# Swapping side chains in a minibinder for Drosophila GD21725

The target is GD21725, from Drosophila.

Target sequence: MVTDAMEQLRHVFQLVIDEAELILPPESKGHILRELKDFVAALDTLDFDDSFELNRLEDALEELESIISIACKREFESEADEVVVQLFIQHGVEDLEQILERNLETTLKTVEQKVEKYMSTWSDSRLARNAELVKQFNDFKNEKDVYEKLDKLTNSDFI

Starting binder: MSDFLKRMLQGLLIFAILGTVLLYLLQKILDGEPDGEQAKEQYRKAKRIYKKFRKRAKEIIAEQ

Folding the sequences together gives this model.
């Protein structure tokens, strides 16, 4: 699930890079294209199995945040940067966002189900000793908004 | 476009952090792996990263 979504994200970004390289003059590629290449290169070094490095992920997210911030504030340094943003729109970044949100909902439900199954093995005395964790989990389980549910998960101690 | 890019910022950053943390945590905790203390350490670091980017994303969106 996570690996497939990251591959889809990488694929869309690589299509934008490849098309921008064809369209833009060699001397006028712009700032966003350079950062996008750096981001994809950073993604290619990530390994979620035994060699995962959270520092590498943090660095890659900093680059993505910079790209999006420039686009959101419309502080483009050049027409090349505007072309790259339009290529993002053209290659289905809107659909990618919907796919990522659906995957988040599915993952949160999967986590909920696995934690509930694990807690169902607890004795009554263990449940009583961990009443705060149980409350946190019930608040998480009852949350209907995906982003608030994610916030509850990351602020909780039951995992 | 601006609203779309704001949602993309939240979704991409949250998905990358959440997916990594949730998958790793699920494997370590529910499978009963012996290095669960390292998994907890990484989970705490991933939560710090998530909170940093979520706070920044909210600030960027509010500045519109």
């Amino acid at each position: 699930m996570v690996t497939d979504a990251m591959e889809q994200l990488r694929h869309v970004f690589q299509l934008v890079i490849d098309e921008a390289e064809l369209i833009l003059p060699p001397e006028s590629k712009g700032h966003i294209l350079r950062e996008l290449k750096d981001f994809v290169a950073a993604l290619d070094t990530l390994d979620f199995d035994d060699s995962f490095e959270l520092n590498r992920l943090e660095d890659a997210l900093e680059e993505l945040e910079s790209i999006i911030s420039i686009a959101c504030k419309r502080e483009f340094e050049s027409e090349a940067d505007e072309v790259v943003v339009q290529l993002f729109i053209q290659h289905g970044v809107e659909d990618l966002e919907q796919i990522l949100e659906r995957n988040l909902e599915t993952t949160l439900k999967t986590v909920e189900q696995k934690v509930e199954k694990y807690m169902s093995t607890w004795s009554d005395s263990r449940l009583a000793r961990n009443a705060e964790l149980v409350k946190q989990f019930n608040d998480f389980k009852n949350e209907k908004d995906v982003y608030e549910k994610l916030d509850k998960l990351t602020n909780s101690d039951f995992i | 476009m601006s609203d779309f890019l704001k949602r993309m910022l939240q979704g991409l950053l949250i998905f990358a952090i959440l997916g990594t943390v949730l998958l790793y945590l699920l494997q370590k905790i529910l499978d009963g792996e012996p290095d669960g203390e390292q998994a907890k350490e990484q989970y705490r670091k991933a939560k710090r990263i998530y909170k940093k980017f979520r706070k920044r994303a909210k600030e960027i969106i509010a500045e519109q």

Nothing here is measured in the laboratory: every structure and every effect on binding is a computational prediction.

## G19->W

Does G19->W compromise predicted binding? No, it stays intact. Glycine 19, in the binder's second helix, has no lasting contact, whereas tryptophan lies against target T107 and V111 and hydrogen-bonds to T107. Binder F4 and M8 lose contacts, which may offset that gain. The starting binder remains the working design.

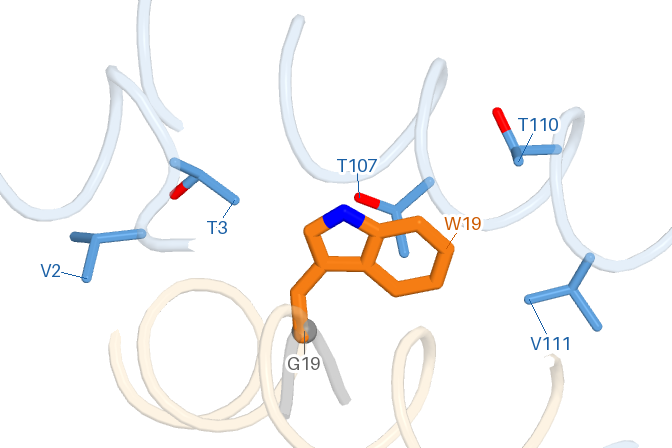
G19->W near target T107 and V111, with the old side chain gray, the new one orange and target residues blue. In every panel, a dashed line is a polar contact in that particular model; a bond that most other predictions lack is treated as absent in the text.

## I14->L/K47->R

Does I14->L/K47->R raise predicted binding? It doesn't; binding is flat, and neither swap is kept. In the binder's second helix, position 14 trades target L104, Y147 and L150 for L61, another hydrophobic partner. In the third, arginine retains lysine's contact with target T154 but loses its hydrogen bond to the S156 backbone.

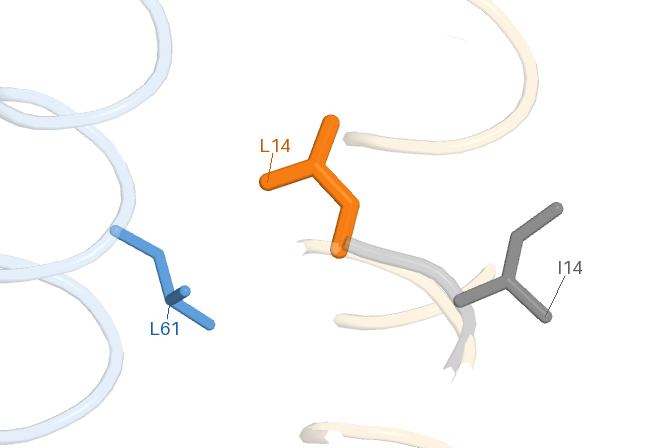
I14->L beside target L61, with the old binder overlaid on the new pose.

## I14->M

Would I14->M leave the target bound more firmly than the working design does? No, just as firmly in the model, so isoleucine stays. Flexible methionine also leaves target L104, Y147 and L150, settling against L61, L64 and E65. Exchanging one largely nonpolar patch for another seems an even trade.

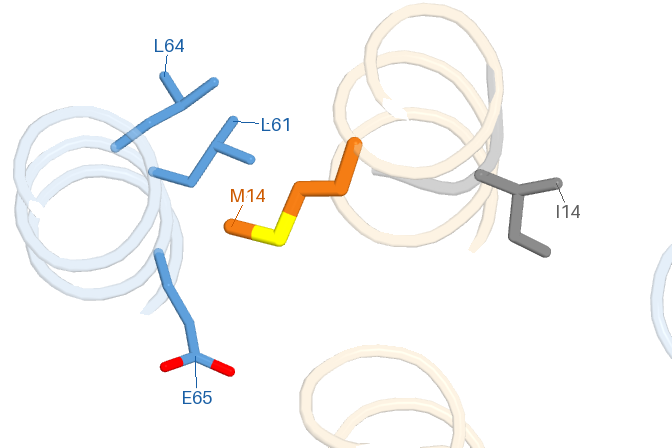
I14->M beside target L61, L64 and E65, with the old binder overlaid on the new pose.

## Q64->A

Is predicted binding gained or reduced with Q64->A? Neither; it is unchanged, and the swap is set aside. The glutamine at the binder's tail has no persistent partner, and alanine only grazes target C72, so little appears to be at stake.

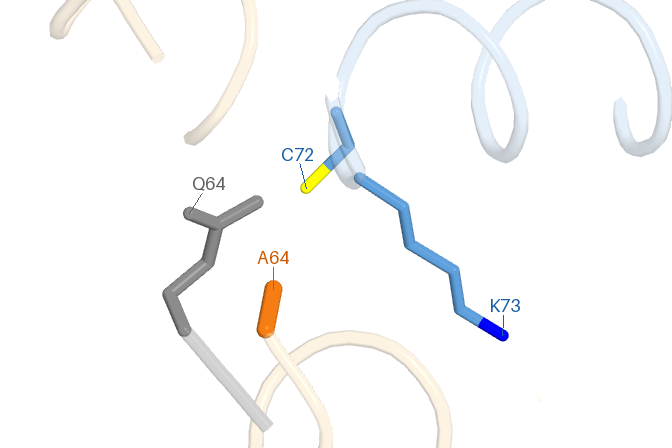
Q64->A near target C72 and K73.

## K52->S

Does K52->S compromise modelled binding? No, it holds, though the swap is not adopted. Lysine, in the binder's third helix, forms salt bridges with target E58 and E62, which short, neutral serine loses. These bridges seem dispensable, perhaps because water competes well for surface charges.

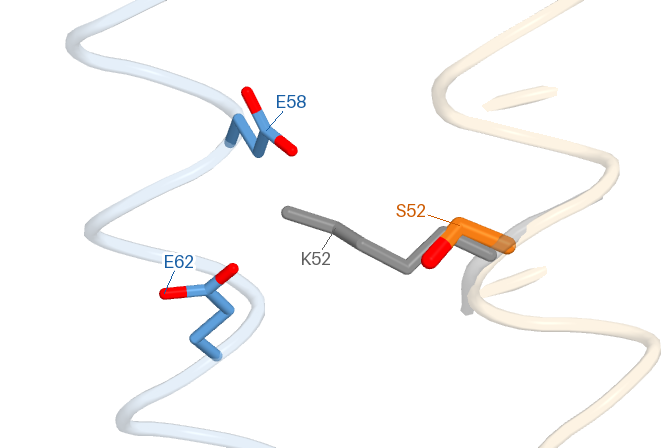
K52->S near target E58 and E62.

## L25->Y/Q64->A

Does L25->Y/Q64->A raise predicted binding? It stays flat, and the working design stands. Binder L25, in the second helix, has no regular partner, but tyrosine reaches target F48 and L54 and hydrogen-bonds to the F48 backbone. Position 64 stays unengaged. The binder moves somewhat, gaining and losing contacts elsewhere.

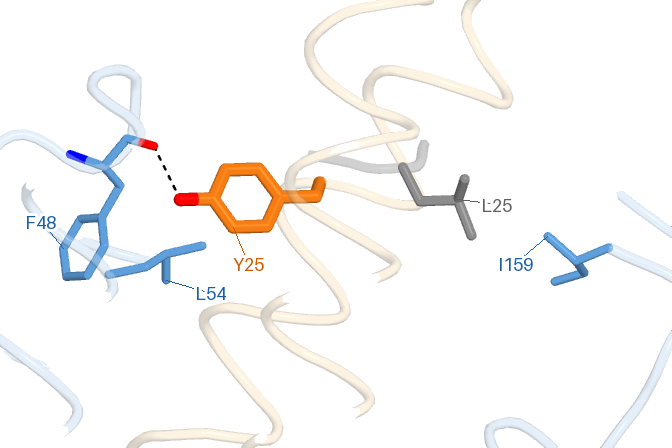
L25->Y near target F48, L54 and I159.

## I14->A

Would I14->A hold the target more firmly than the working design does? No, about as firmly by prediction, and it is not kept. Little alanine gives up target L104, Y147 and L150, while binder L23 picks up L150. With leucine, methionine and alanine all tolerated, position 14 does not look like an anchor in this design.

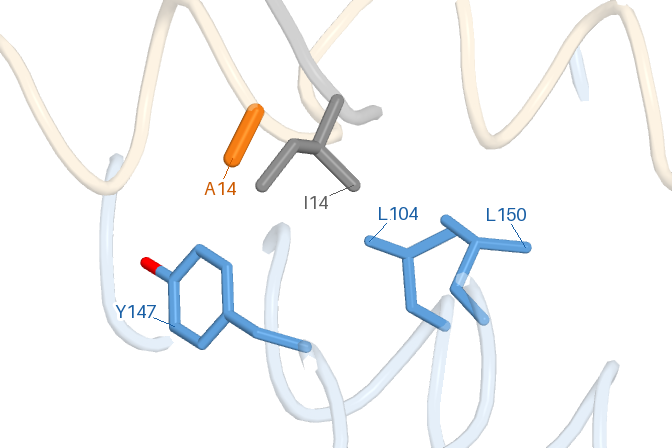
I14->A near target L104, Y147 and L150.

## L23->I/I49->Q

Is predicted binding gained or reduced with L23->I/I49->Q? Reduced, so both swaps are dropped. In the binder's second helix, the previously unengaged position 23 now meets target T107 and L108. In the third, I49 rests against target E58, whereas polar glutamine only brushes L54 and E58. Looser packing there could explain the decline, but the pair cannot be separated.

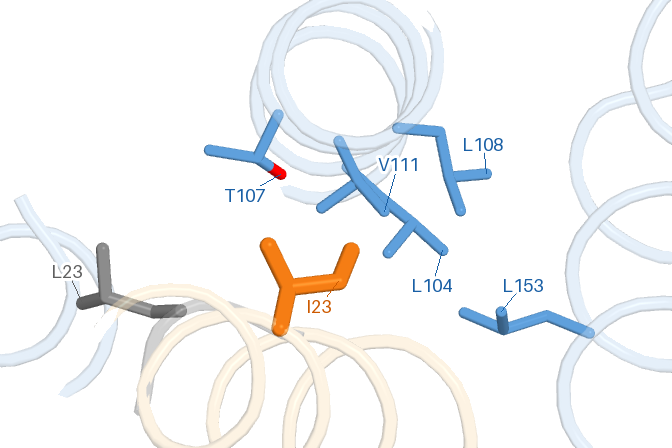
L23->I near target T107 and L108, with the old binder overlaid on the new pose.

## L12->E

Does L12->E compromise predicted binding? It doesn't; it strengthens it, and this becomes the working design. Leucine, early in the binder's second helix, lies against target L9 and L100. Glutamate instead rests on target Y147 and hydrogen-bonds to it through the backbone. The binder resettles, bringing its I14 to target L61 and L64 and its L9 to C72.

The gain may come from this new seating. Charge pairing does not explain it, since the glutamate lies near target E97 and E101, which should repel it.

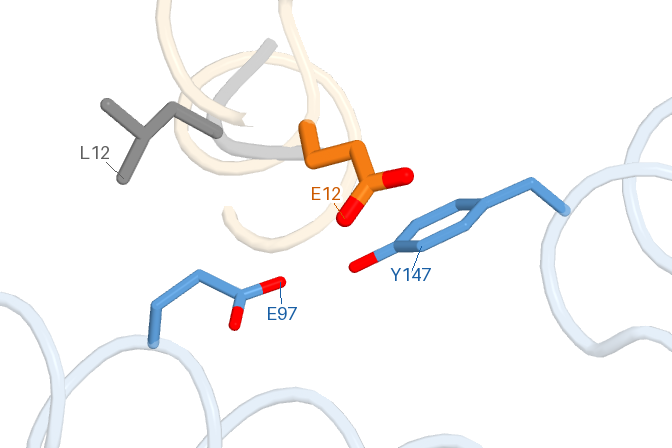
L12->E near target E97 and Y147, with the old binder overlaid on the new pose.

## F53->L/R54->H

Does F53->L/R54->H raise predicted binding? It doesn't; it lowers it, and the pair is discarded. Both sit in the binder's third helix. F53 spans target L61, E62 and E65, but leucine reaches only L61. R54 forms salt bridges with target E148 and D151, while shorter, mostly neutral histidine just skims D151. Lost coverage, lost charge or both could be responsible.

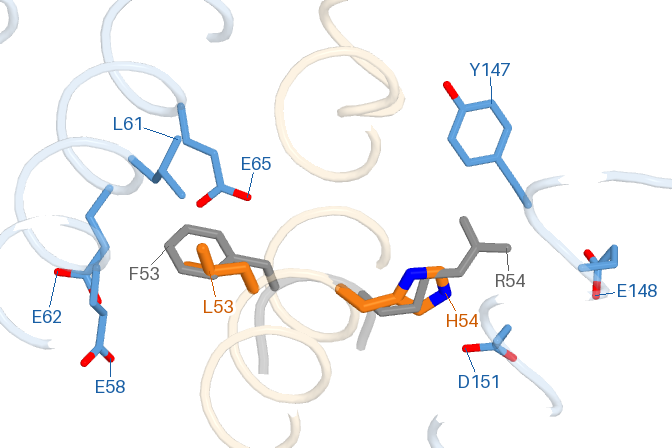
F53->L/R54->H with target L61, E62, E65, E148 and D151.

## L5->M/L26->A

Would L5->M/L26->A leave the target bound more firmly than the working design does? Yes, more firmly in the prediction, and both swaps carry forward. In the binder's first helix, L5 hardly reaches target C72, whereas longer methionine lies against A71 and C72. In the second, shrinking L26 gives up target V111 and L153 but retains I159. Binder Q27 and I29 now meet V111 and I159, respectively. Added reach or reduced crowding might help; neither swap is tested alone.

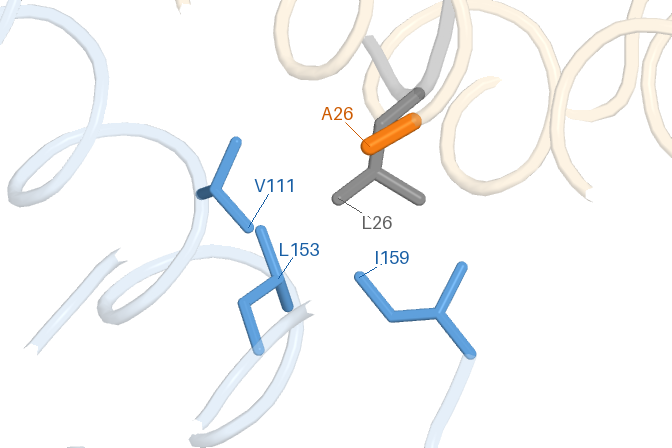
L26->A near target V111, L153 and I159.

## Q42->R/R54->K

Is predicted binding gained or reduced with Q42->R/R54->K? Neither, so the working design stays. In the binder's third helix, position 42 keeps target L54 but loses its hydrogen bond to the F52 backbone. Lysine at 54 preserves the salt bridge to target D151, though not to E148. Retaining a positive charge there may be enough.

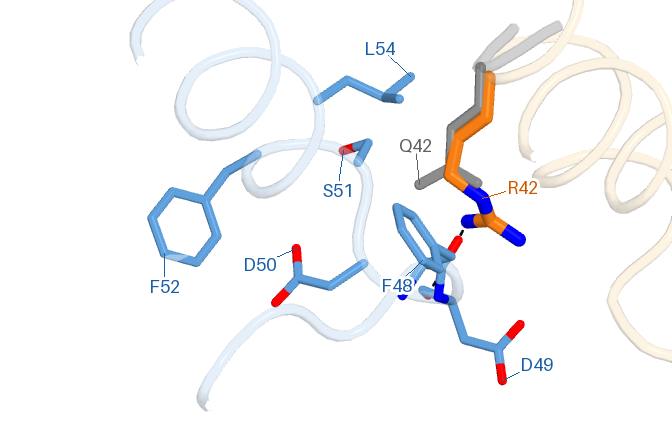
Q42->R near target F52 and L54.

## M8->L/Q42->R

Does M8->L/Q42->R compromise predicted binding? No, it is intact, but the pair is not retained. Leucine, in the binder's first helix, covers target I68 as methionine does, a conservative hydrophobic exchange. Position 42 leaves target F52 and L54 for S51, without forming a salt bridge to the acidic residues nearby.

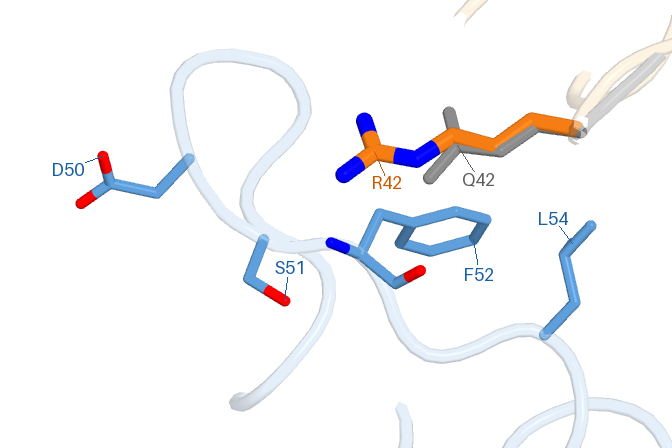
Q42->R near target D50, S51, F52 and L54.

## Q42->R

Does Q42->R alone raise predicted binding? It doesn't; binding is flat, and glutamine stays. Arginine leaves target F52 and L54 to lie along D49, D50 and S51, hydrogen-bonding to the D49 backbone. Binder Y24 loses its hydrogen bond to target F48, so the changes may cancel.

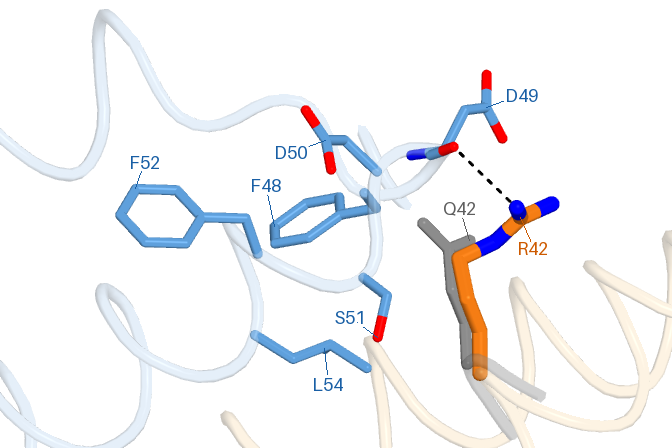
Q42->R beside target D49, D50 and S51.

## I17->F/I49->Q

Would I17->F/I49->Q hold the target more firmly than the working design does? No, less firmly by prediction, and neither swap is kept. Binder I17, in the second helix, nestles among target M6, L9 and L61; bulkier phenylalanine loses L9 and adds L43 and L57. Position 49 trades target L54 and E58 for L61. I49->Q has now appeared in two weaker designs, making it a suspect, though the ring at 17 could also be costly.

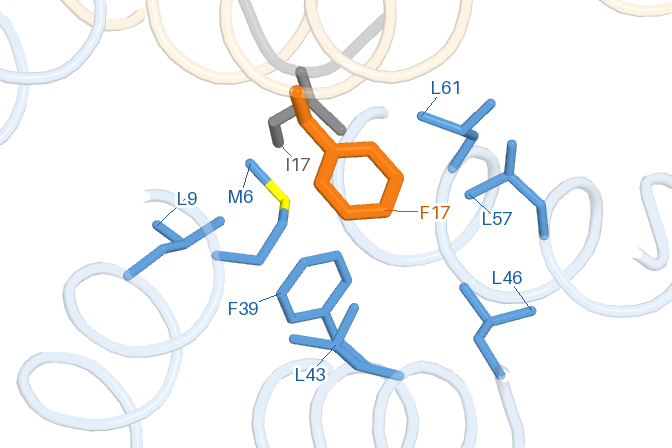
I17->F among target M6, L9, L43, L57 and L61.

## F53->K

Is predicted binding gained or reduced with F53->K? Neither; it is unchanged, and phenylalanine stays. Lysine gives up target L61 and E62 but lies along E65 and forms a salt bridge with it. Charge pairing apparently can stand in for aromatic packing at this acidic spot.

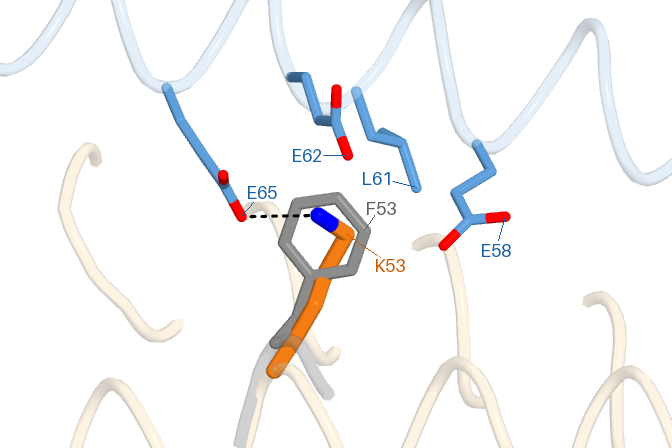
F53->K near target L61, E62 and E65.

## F15->L/Q42->R

Does F15->L/Q42->R compromise predicted binding? It doesn't; it strengthens it, and the pair enters the working design. In the binder's second helix, leucine touches target Y147 just as phenylalanine does. Arginine at 42 leaves target F52 and L54, lies against D49 and S51, and hydrogen-bonds to the backbones of F48 and D49. Binder R54 also reaches Y147.

Since Q42->R alone changes little, the gain probably needs F15->L, by itself or in combination. The contacts at 15 do not show why.

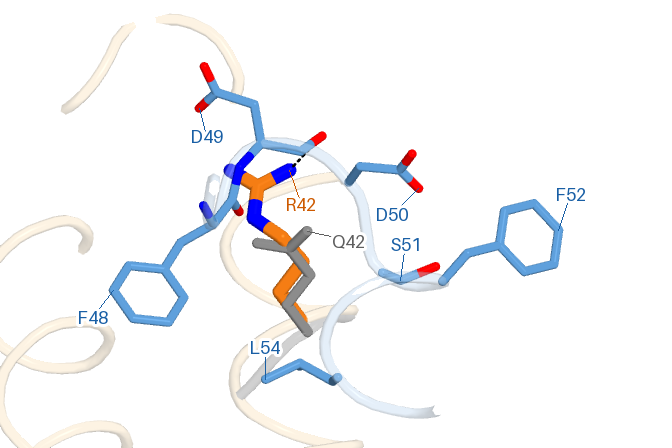
Q42->R beside target F48, D49 and S51.

## I17->W

Does I17->W raise predicted binding? It doesn't; it lowers it sharply, and isoleucine stays. Tryptophan abandons target M6 and L9, lying instead against E58, L61 and E62 and hydrogen-bonding to E65. The whole binder docks differently, suggesting that the large ring cannot fit isoleucine's hydrophobic site. The earlier result with phenylalanine is consistent with a size limit.

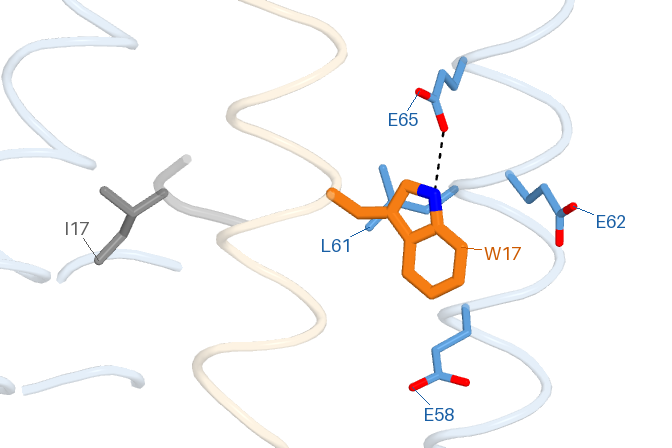
I17->W beside target E58, L61, E62 and E65, with the old binder overlaid on the new pose.

## L15->D/K51->L

Would L15->D/K51->L leave the target bound more firmly than the working design does? No, far less firmly in the prediction, so both are dropped. Aspartate still touches target Y147, but puts a charge where a hydrophobic side chain sat. In the binder's third helix, K51 hydrogen-bonds to target N155 and the T154 backbone; leucine cannot, and only grazes N155. The binder slips, and its E12 loses the backbone bond to Y147. Either swap, or both, could be the cause.

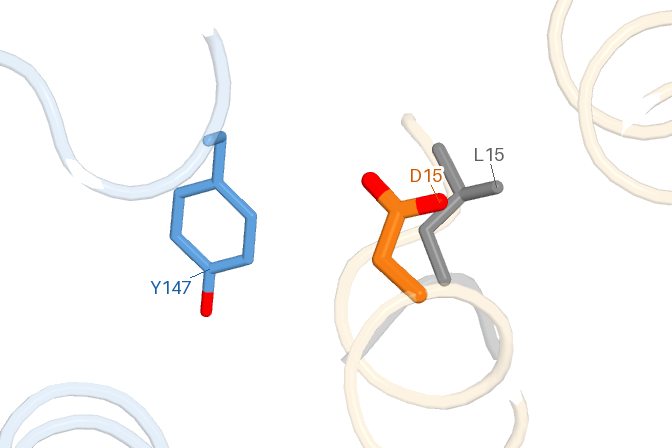
L15->D beside target Y147.

## What the target wants from a binder

The best design carries L5->M/L12->E/F15->L/L26->A/Q42->R. It is predicted to bind far better than the start, with a confidently modelled interface.

Final binder: MSDFMKRMLQGELILAILGTVLLYLAQKILDGEPDGEQAKERYRKAKRIYKKFRKRAKEIIAEQ

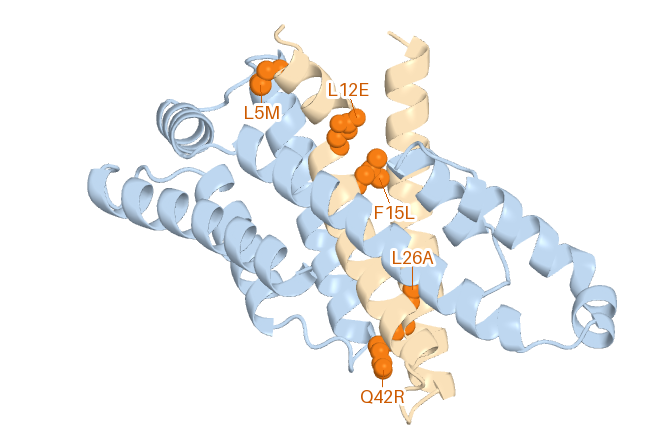
The final complex, with the target pale blue, the binder pale orange and side chains that differ from the start as orange spheres.

The predictions favor a largely hydrophobic second helix, with compact isoleucine at binder position 17 against target M6, L9 and L61, and leucine at 15 beside Y147. Glutamate at 12 is the only swap that helps on its own, apparently by reseating the binder. Methionine at 5, by target C72, and alanine at 26, near I159, are favored as a pair. Arginine at 42, by the target's F48 and D49 backbone, is favored only alongside leucine at 15.

In the third helix, the predictions favor keeping hydrophobic I49 against target L54 and E58, hydrogen-bonding K51 at T154 and N155, and a positive side chain at 54 facing D151. That evidence comes from paired swaps. Position 53 accepts phenylalanine or lysine by target E65, while 14, 19, 52 and 64 tolerate the swaps tried in the starting design.

The clearest thing to avoid is tryptophan at 17, followed by the pair L15->D/K51->L. The predictions also disfavor F53->L/R54->H and both designs containing I49->Q. Added contacts alone are a poor guide, since several designs gain them with no improvement in predicted binding.